# Side-chain replacements in a minibinder against a Salinimonas SufE family protein

The target was a SufE family protein from Salinimonas.

Target sequence: MLAGKTLSAPDSTNAIAHNEVAGCQSLVYLWASEASHKTACFQGWSDAKIIRGVLAVLLEKANALTYEQVLTFDFALYLDQIGLSRHLSQSRADGITQVISRLKTLAFTLQ

Starting minibinder sequence: MSREFKELADRVLDPESHRAAREVAEKRSGPLSDEEIRGFFIALMYFLVFMAEEEGEDAVVEFLRSTYSEEVARVLIRDFRKIMRELQ

This is the structural model for those sequences.
């Protein structure tokens, strides 16, 4: 199925240990660059298909928000609203928490 | 999520779909704009496609029926099936 192809694996510039999200059982990369004055372009990838789907959902939301909004938005509640929490094991949920924390760190750094 | 997938989901999103998505999203949030509801619908459909790839379409149908009201589930299952047909 084609859904997994919407996130591209990082190139050599972005496939670095610094961009790897610690605490995830799957390999997860997350990185960002400035998109406009108050917004970023967040990108991510995982070798696990379901995590890639969750990343796509998270990043679709995050890329629609300003830095300030990313810092305050409750991404965990958002995932619960769309039902994704019901399909996450505890270890996957812990990893997603780390992804959300890294997302906010990236936004803080770029603002 | 690819621009192509977002456009596909947007084509599937009709007034009935929009109302169903709003009912779900606003049950756990205050009032949301039409654009926020569109984003929610697209994100949900994207996740369901991955669920179908990993667990099969029957698992998606069961998930929708067990998670949402009968009427909302009916609409979202219809929309999911439309998207799956287009992706094939």
């Amino acid at each position: 199925m084609l859904a997994g192809k919407t996130l591209s694996a990082p190139d050599s510039t972005n496939a670095i240990a610094h961009n790897e999200v610690a605490g995830c059982q799957s390999l997860v990369y997350l990185w960002a660059s400035e998109a406009s004055h108050k917004t970023a372009c967040f990108q991510g990838w995982s070798d696990a298909k379901i995590i890639r789907g969750v990343l796509a959902v998270l990043l679709e939301k995050a890329n629609a928000l300003t830095y300030e909004q990313v810092l305050t938005f409750d991404f965990a509640l958002y995932l619960d609203q769309i039902g994704l929490s019901r399909h996450l094991s505890q270890s996957r949920a812990d990893g997603i928490t780390q992804v959300i924390s890294r997302l906010k760190t990236l936004a803080f750094t770029l603002q | 999520m690819s621009r192509e997938f977002k456009e596909l989901a947007d084509r599937v999103l009709d007034p009935e779909s929009h109302r169903a998505a709003r009912e779900v999203a606003e049950k756990r949030s205050g009032p949301l704009s039409d654009e926020e509801i569109r984003g929610f619908f697209i994100a949900l459909m994207y996740f369901l496609v991955f669920m179908a790839e990993e667990e099969g379409e029957d698992a998606v149908v069961e998930f929708l029926r067990s998670t949402y009201s009968e009427e909302v589930a009916r609409v979202l299952i219809r929309d999911f099936r439309k998207i799956m047909r287009e992706l094939q």

However plausible they appear, all structures and binding effects described here were computed, not measured.

## Step 1: R28S and F47R

The variant carrying R28S in helix 2 and F47R in helix 3 ranked worse than the starting design, which remained the baseline. Binder Arg28 had formed a salt bridge with target Asp80 and rested against Gln81, while binder Phe47 had covered target Ile50, Val54 and Leu84. The variant could not be placed reliably on the target. Burying a charge in that hydrophobic patch was probably costly, although neither replacement was tested alone.

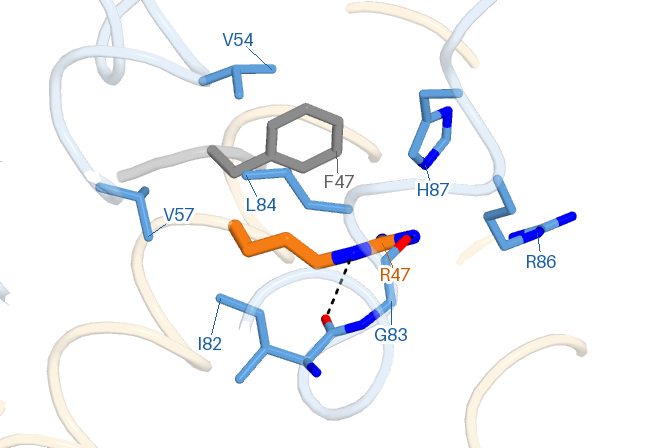
F47R, with the old side chain in gray, the new one in orange and target residues, including Val54 and Leu84, in blue. Throughout, dashed lines are the polar contacts of just the one model drawn; the text counts only contacts that most of the models share.

## Step 2: E53F and T67Q

Combining E53F in helix 3 with T67Q in helix 4 was predicted to be deleterious. In the baseline, Glu53 grazed target Ala3 and Lys49, and Thr67 hydrogen-bonded to target Arg86. No dependable complex emerged for the variant, so the loss could not be traced to either site.

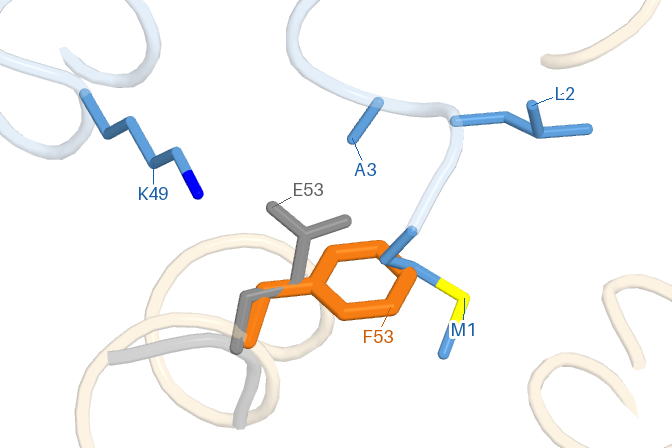
E53F, overlaid on the baseline pose, near target Leu2, Ala3 and Lys49.

## Step 3: M51W and E53Y

With M51W and E53Y, both in helix 3, the design was less likely to bind, by the model. Binder Met51 had lain against target His87, with binder Glu53 at the fringe of the interface. Two bulky rings may have been hard to accommodate, but the variant's placement was too uncertain to show this.

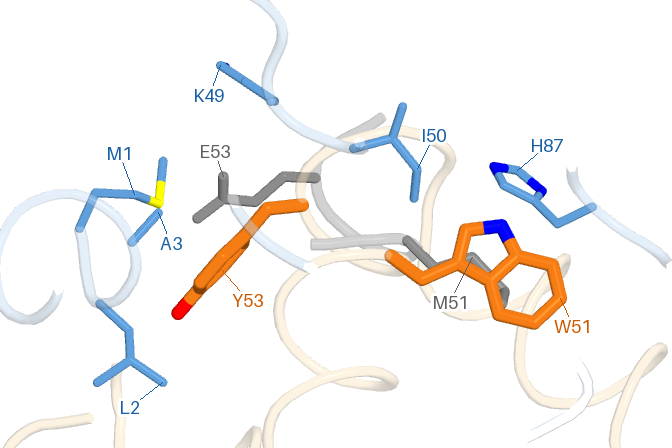
M51W and E53Y, with target residues including Lys49, Ile50 and His87.

## Step 4: P15G and L44F

P15G in helix 2 and L44F in helix 3 together ranked far better, and this variant became the baseline. Binder Leu44 had lacked a stable partner, whereas Phe44 reached target Leu84. Binder Arg28 also gained contact with target Leu77. The larger ring plausibly extended the hydrophobic core of the interface. Position 15 made no persistent target contact in either form, but removing a helical proline could have helped indirectly, so the credit belonged to the pair.

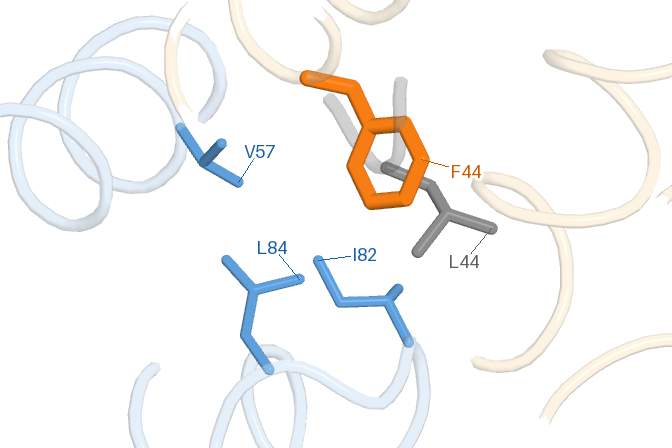
L44F beside target Val57, Ile82 and Leu84.

## Step 5: E36D, A43Y and E55Y

The helix 3 replacements E36D, A43Y and E55Y gave a design far inferior by the score. Beforehand, binder Ala43 had nestled against Ala56, Val57 and Glu60 on a target helix. Binder Glu36 had met target Ala64, and binder Glu55 had skimmed target His87. The variant had no well-defined binding mode. Crowding by Tyr43 was a reasonable explanation, though not one this step isolated.

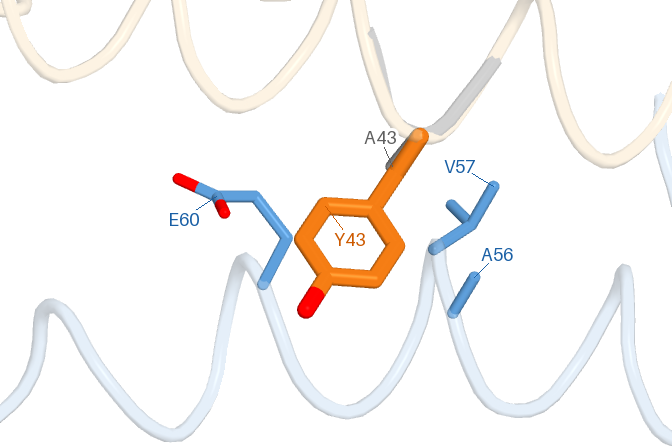
A43Y, superimposed on the baseline pose, with target Ala56, Val57 and Glu60.

## Step 6: E36M, E53I and E54Y

After E36M, E53I and E54Y in helix 3, the design was predicted to bind much more weakly. Binder Met36 gave up target Ala64 and only brushed Glu60. Binder Ile53 still touched target Lys49, and binder Tyr54 lay against target Arg92 and hydrogen-bonded to it, but the salt bridges of the original glutamates were gone. So was the contact of position 54 with target Ile50. Less polar side chains may have suited this charged region poorly, and a new contact between binder Ser2 and target Thr6 did not compensate.

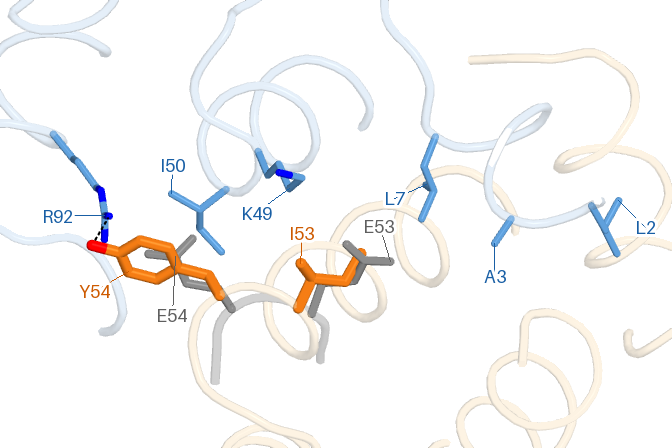
E53I and E54Y near target Leu7, Lys49, Ile50 and Arg92.

## Step 7: A43M

On its own, A43M in helix 3 ranked far worse. The close fit of alanine against target Ala56, Val57 and Glu60 gave way to a complex that could not be modelled with confidence. This suggested that there was too little room for a long side chain.

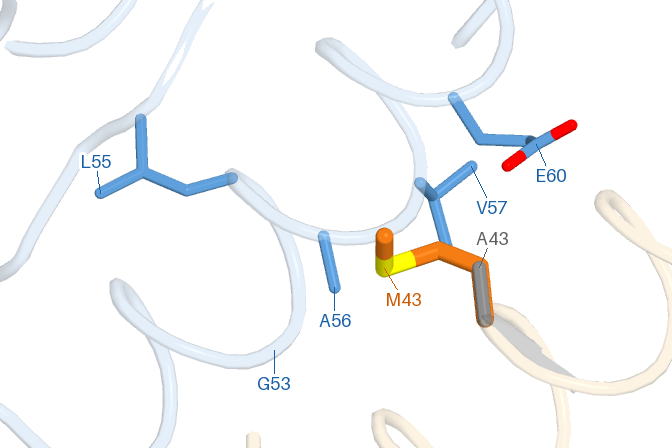
A43M, placed on the baseline pose, facing target Gly53, Ala56, Val57 and Glu60.

## Step 8: G39H

G39H in helix 3 was predicted to be strongly deleterious. Histidine pressed against target Glu60, which glycine had scarcely reached, and binder Met1 gained a backbone hydrogen bond with target Thr6. These added contacts did not explain the decline.

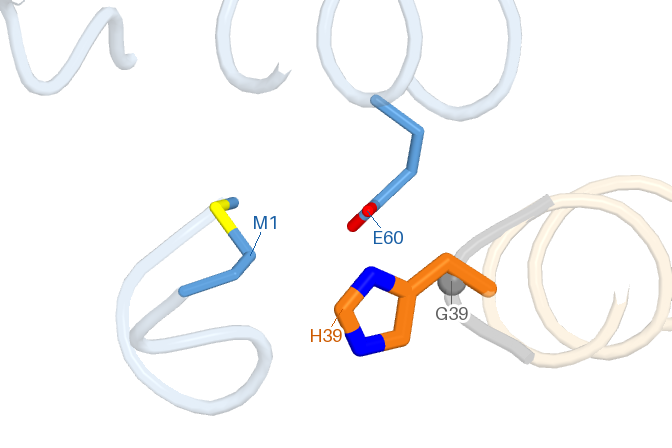
G39H with target Met1 and Glu60.

## Step 9: A43G

By the model, A43G made binding far less likely. Without the alanine methyl group, position 43 made only glancing contact with target Gly53, Ala56, Val57 and Glu60. Glycine may also have destabilized helix 3. Together with A43M, this pointed to a site that needed filling, but only by a small group.

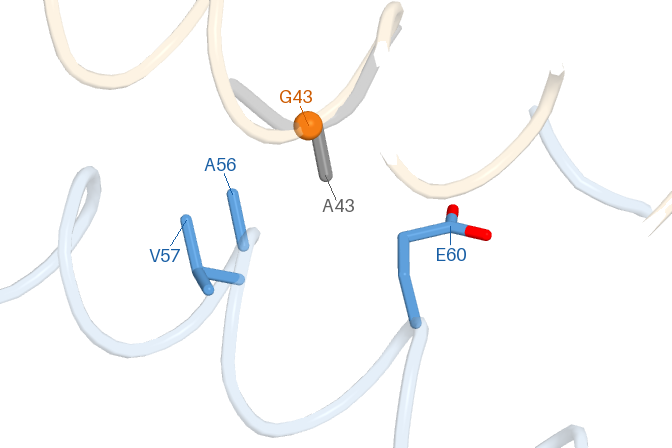
A43G opposite target Ala56, Val57 and Glu60.

## Step 10: A25L

The helix 2 replacement A25L was predicted to be neutral and was not retained. Alanine had lightly touched target Tyr78 and Ile82, and leucine settled against Tyr78. Binder Glu55 gained polar interactions with target His87 and Arg92, while target Arg86 exchanged its hydrogen bond with binder Thr67 for one with the backbone of binder Ser66. The rearrangement brought no net advantage.

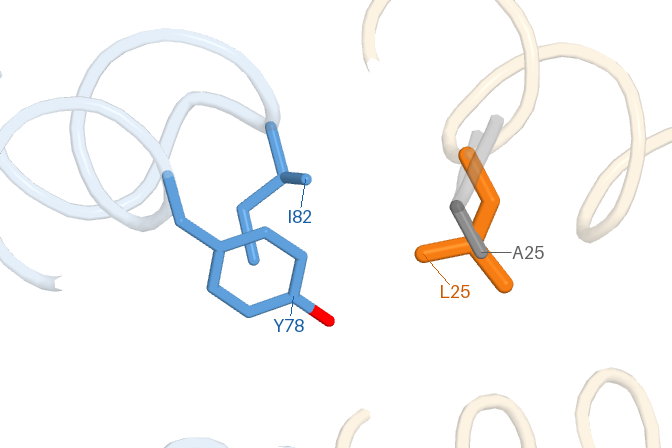
A25L next to target Tyr78 and Ile82.

## Step 11: L32M

L32M, in the loop between helices 2 and 3, was superior by the score and was carried forward. Both side chains made only marginal contact with target Lys61, and binder Arg28 lost its contact with target Leu77. The contacts offered no clear reason for the gain.

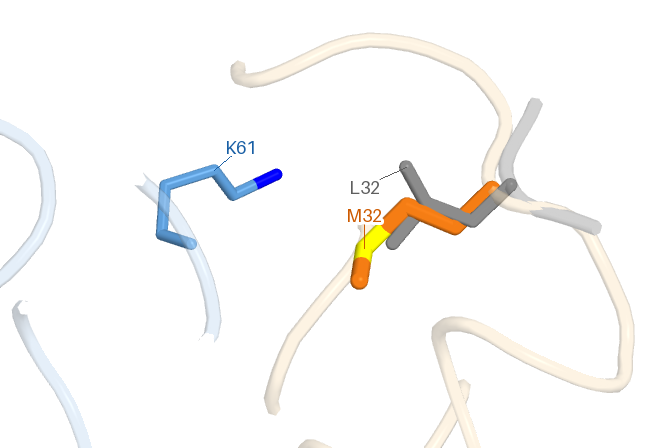
L32M near target Lys61.

## Step 12: E53F

Tested alone, E53F ranked far worse than the new baseline. This helix 3 position traded a salt bridge with target Lys49 for nonpolar contact with target Leu7. Either the lost charge pair or a poor fit of the rigid ring could have been responsible, and this step did not separate the two.

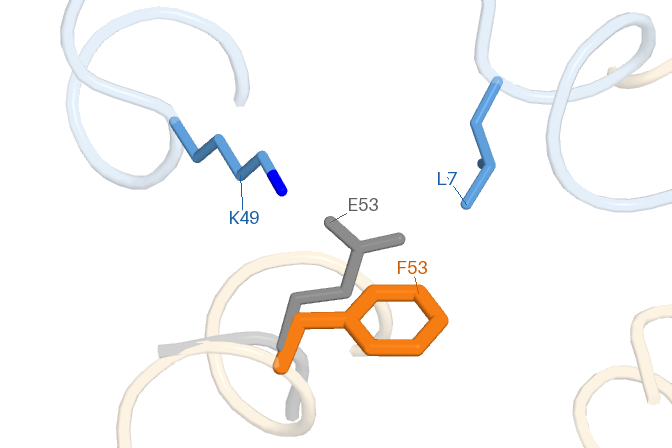
E53F with target Leu7 and Lys49.

## Step 13: M1Y and E54Y

The design with M1Y at the N-terminus and E54Y in helix 3 was predicted to bind far more weakly. Binder Tyr1 engaged target Ala56, which methionine had only grazed, and hydrogen-bonded to target Glu60. However, position 54 lost its salt bridge to target Arg92, and both it and binder Met51 lost contact with target Ile50. The losses along helix 3 appeared to outweigh any terminal gains.

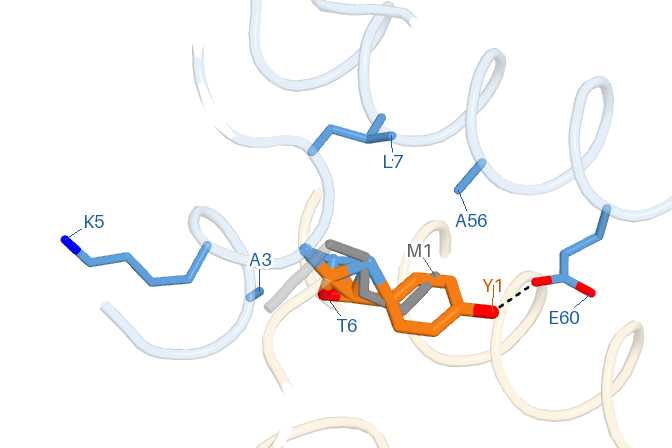
M1Y among target residues including Thr6, Leu7, Ala56 and Glu60.

## Step 14: E4S and F40L

Pairing E4S in helix 1 with F40L in helix 3 proved far inferior by the score. Position 4 lost its contact with target Leu2. Whereas binder Phe40 had sat firmly on target Ile82, leucine only skirted it and target Val57, Glu60 and Tyr78. Binder Thr67 also gained contact with target Gly83 but lost its hydrogen bond to Arg86. Either smaller side chain may have left a gap.

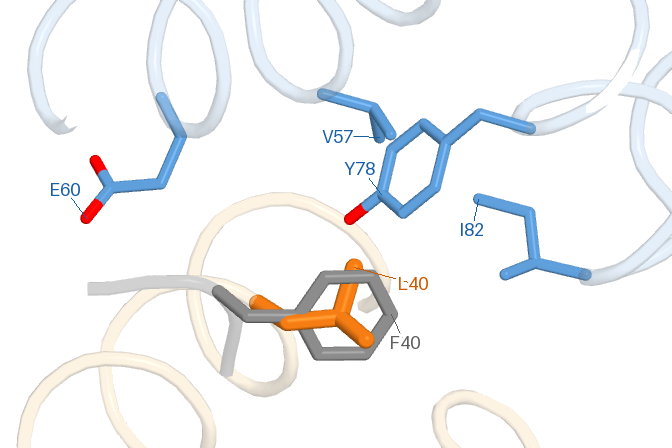
F40L with target Val57, Glu60, Tyr78 and Ile82.

## Step 15: G39F

G39F in helix 3 ranked far worse. Glycine had been just within reach of target Glu60, and with phenylalanine no trustworthy placement was obtained. As with histidine, a rigid ring seemed ill suited to this position.

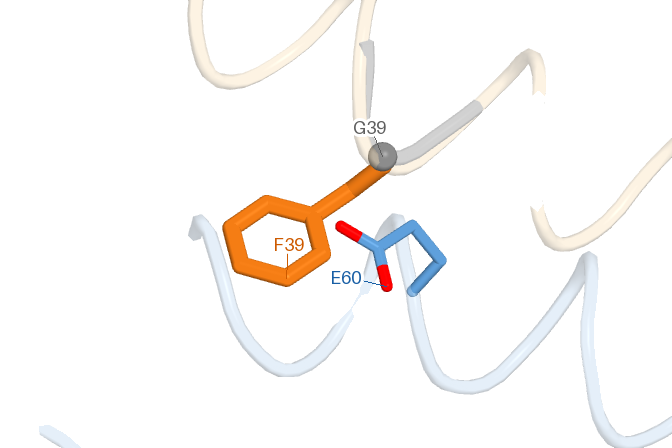
G39F, overlaid on the baseline pose, beside target Glu60.

## Step 16: R28G, G39K and F50L

With R28G in helix 2 and G39K and F50L in helix 3, the design was predicted to bind more tightly and became the baseline. Binder Lys39 lay against target Glu60, where a flexible, positive chain plausibly fitted better than the rings had, although no salt bridge was seen. Binder Leu50 kept phenylalanine's contacts with target Lys49 and Arg52 but not Leu7. Binder Gly28 only brushed target Gln81, on which arginine had rested, and nearby residues.

Elsewhere, target Arg92 switched its salt bridge from binder Glu54 to Glu55. Glu54 gained contact with target Lys49, and binder Thr67 with target Gly83. No single replacement could be credited.

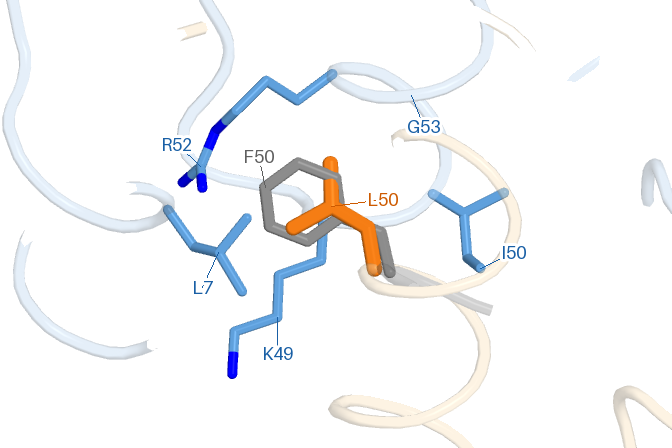
F50L with target Leu7, Lys49, Ile50, Arg52 and Gly53.

## Step 17: E53K

E53K in helix 3 ranked about level with the baseline and was not kept. Lysine still lay alongside target Lys49, but the salt bridge disappeared. Target Leu7 lost contact with binder positions 46, 49 and 53, and target Thr6 with binder Ser2. Tolerance of a charge reversal implied that the salt bridge was dispensable in this baseline, and that E53F had more likely suffered from its bulky, hydrophobic ring.

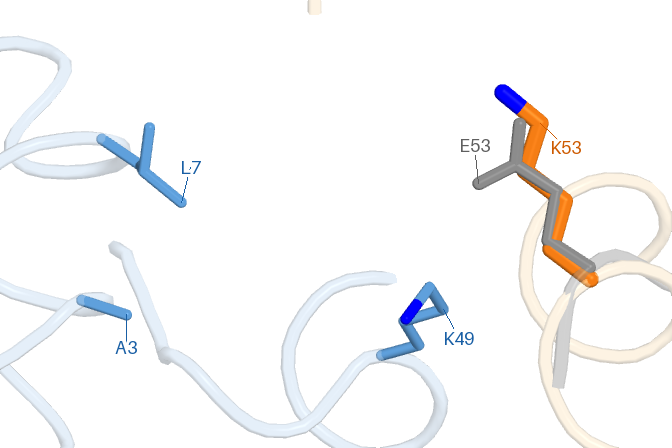
E53K near target Ala3, Leu7 and Lys49.

## The final design

The best design was that of step 16, which carried P15G, R28G, L32M, G39K, L44F and F50L. It ranked far better than the start, and its interface was predicted with confidence.

Final sequence: MSREFKELADRVLDGESHRAAREVAEKGSGPMSDEEIRKFFIAFMYFLVLMAEEEGEDAVVEFLRSTYSEEVARVLIRDFRKIMRELQ

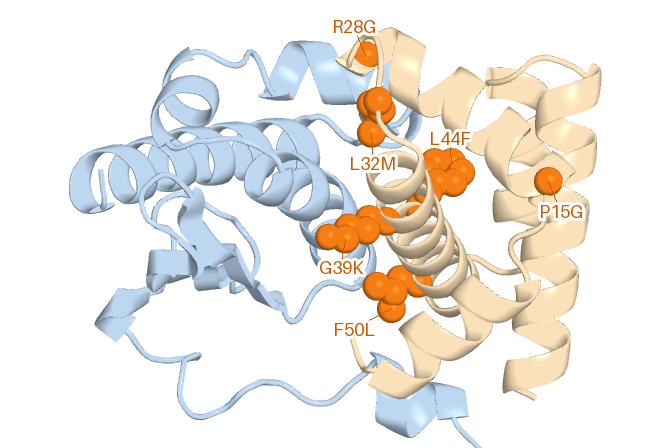
The final complex, with the target in pale blue, the binder in pale orange and side chains that differ from the start as orange spheres.

## What the predictions favored

Binder helix 3 carried most of the modelled interface. The predictions favored aromatic side chains at positions 40, 44 and 47, over target Ile82, Leu84 and Val54, although each was varied only alongside other replacements. Position 43 needed the small methyl group of alanine against target Ala56 and Val57. Binder Tyr46, Leu50 and Met51 extended this surface, and Phe63 and Thr67 in helix 4 met the target around Gly83 and Arg86.

Around that core, the favored side chains were flexible and charged: lysine at 39 beside target Glu60, glutamate or lysine at 53 beside target Lys49, and glutamates at 54 and 55 near target Lys49 and Arg92. The clearest things to avoid were rings at 39 or 53 and either enlarging or removing the side chain at 43. On the weaker evidence of combined replacements, the predictions also disfavored arginine at 47, leucine at 40 and tyrosine at 54.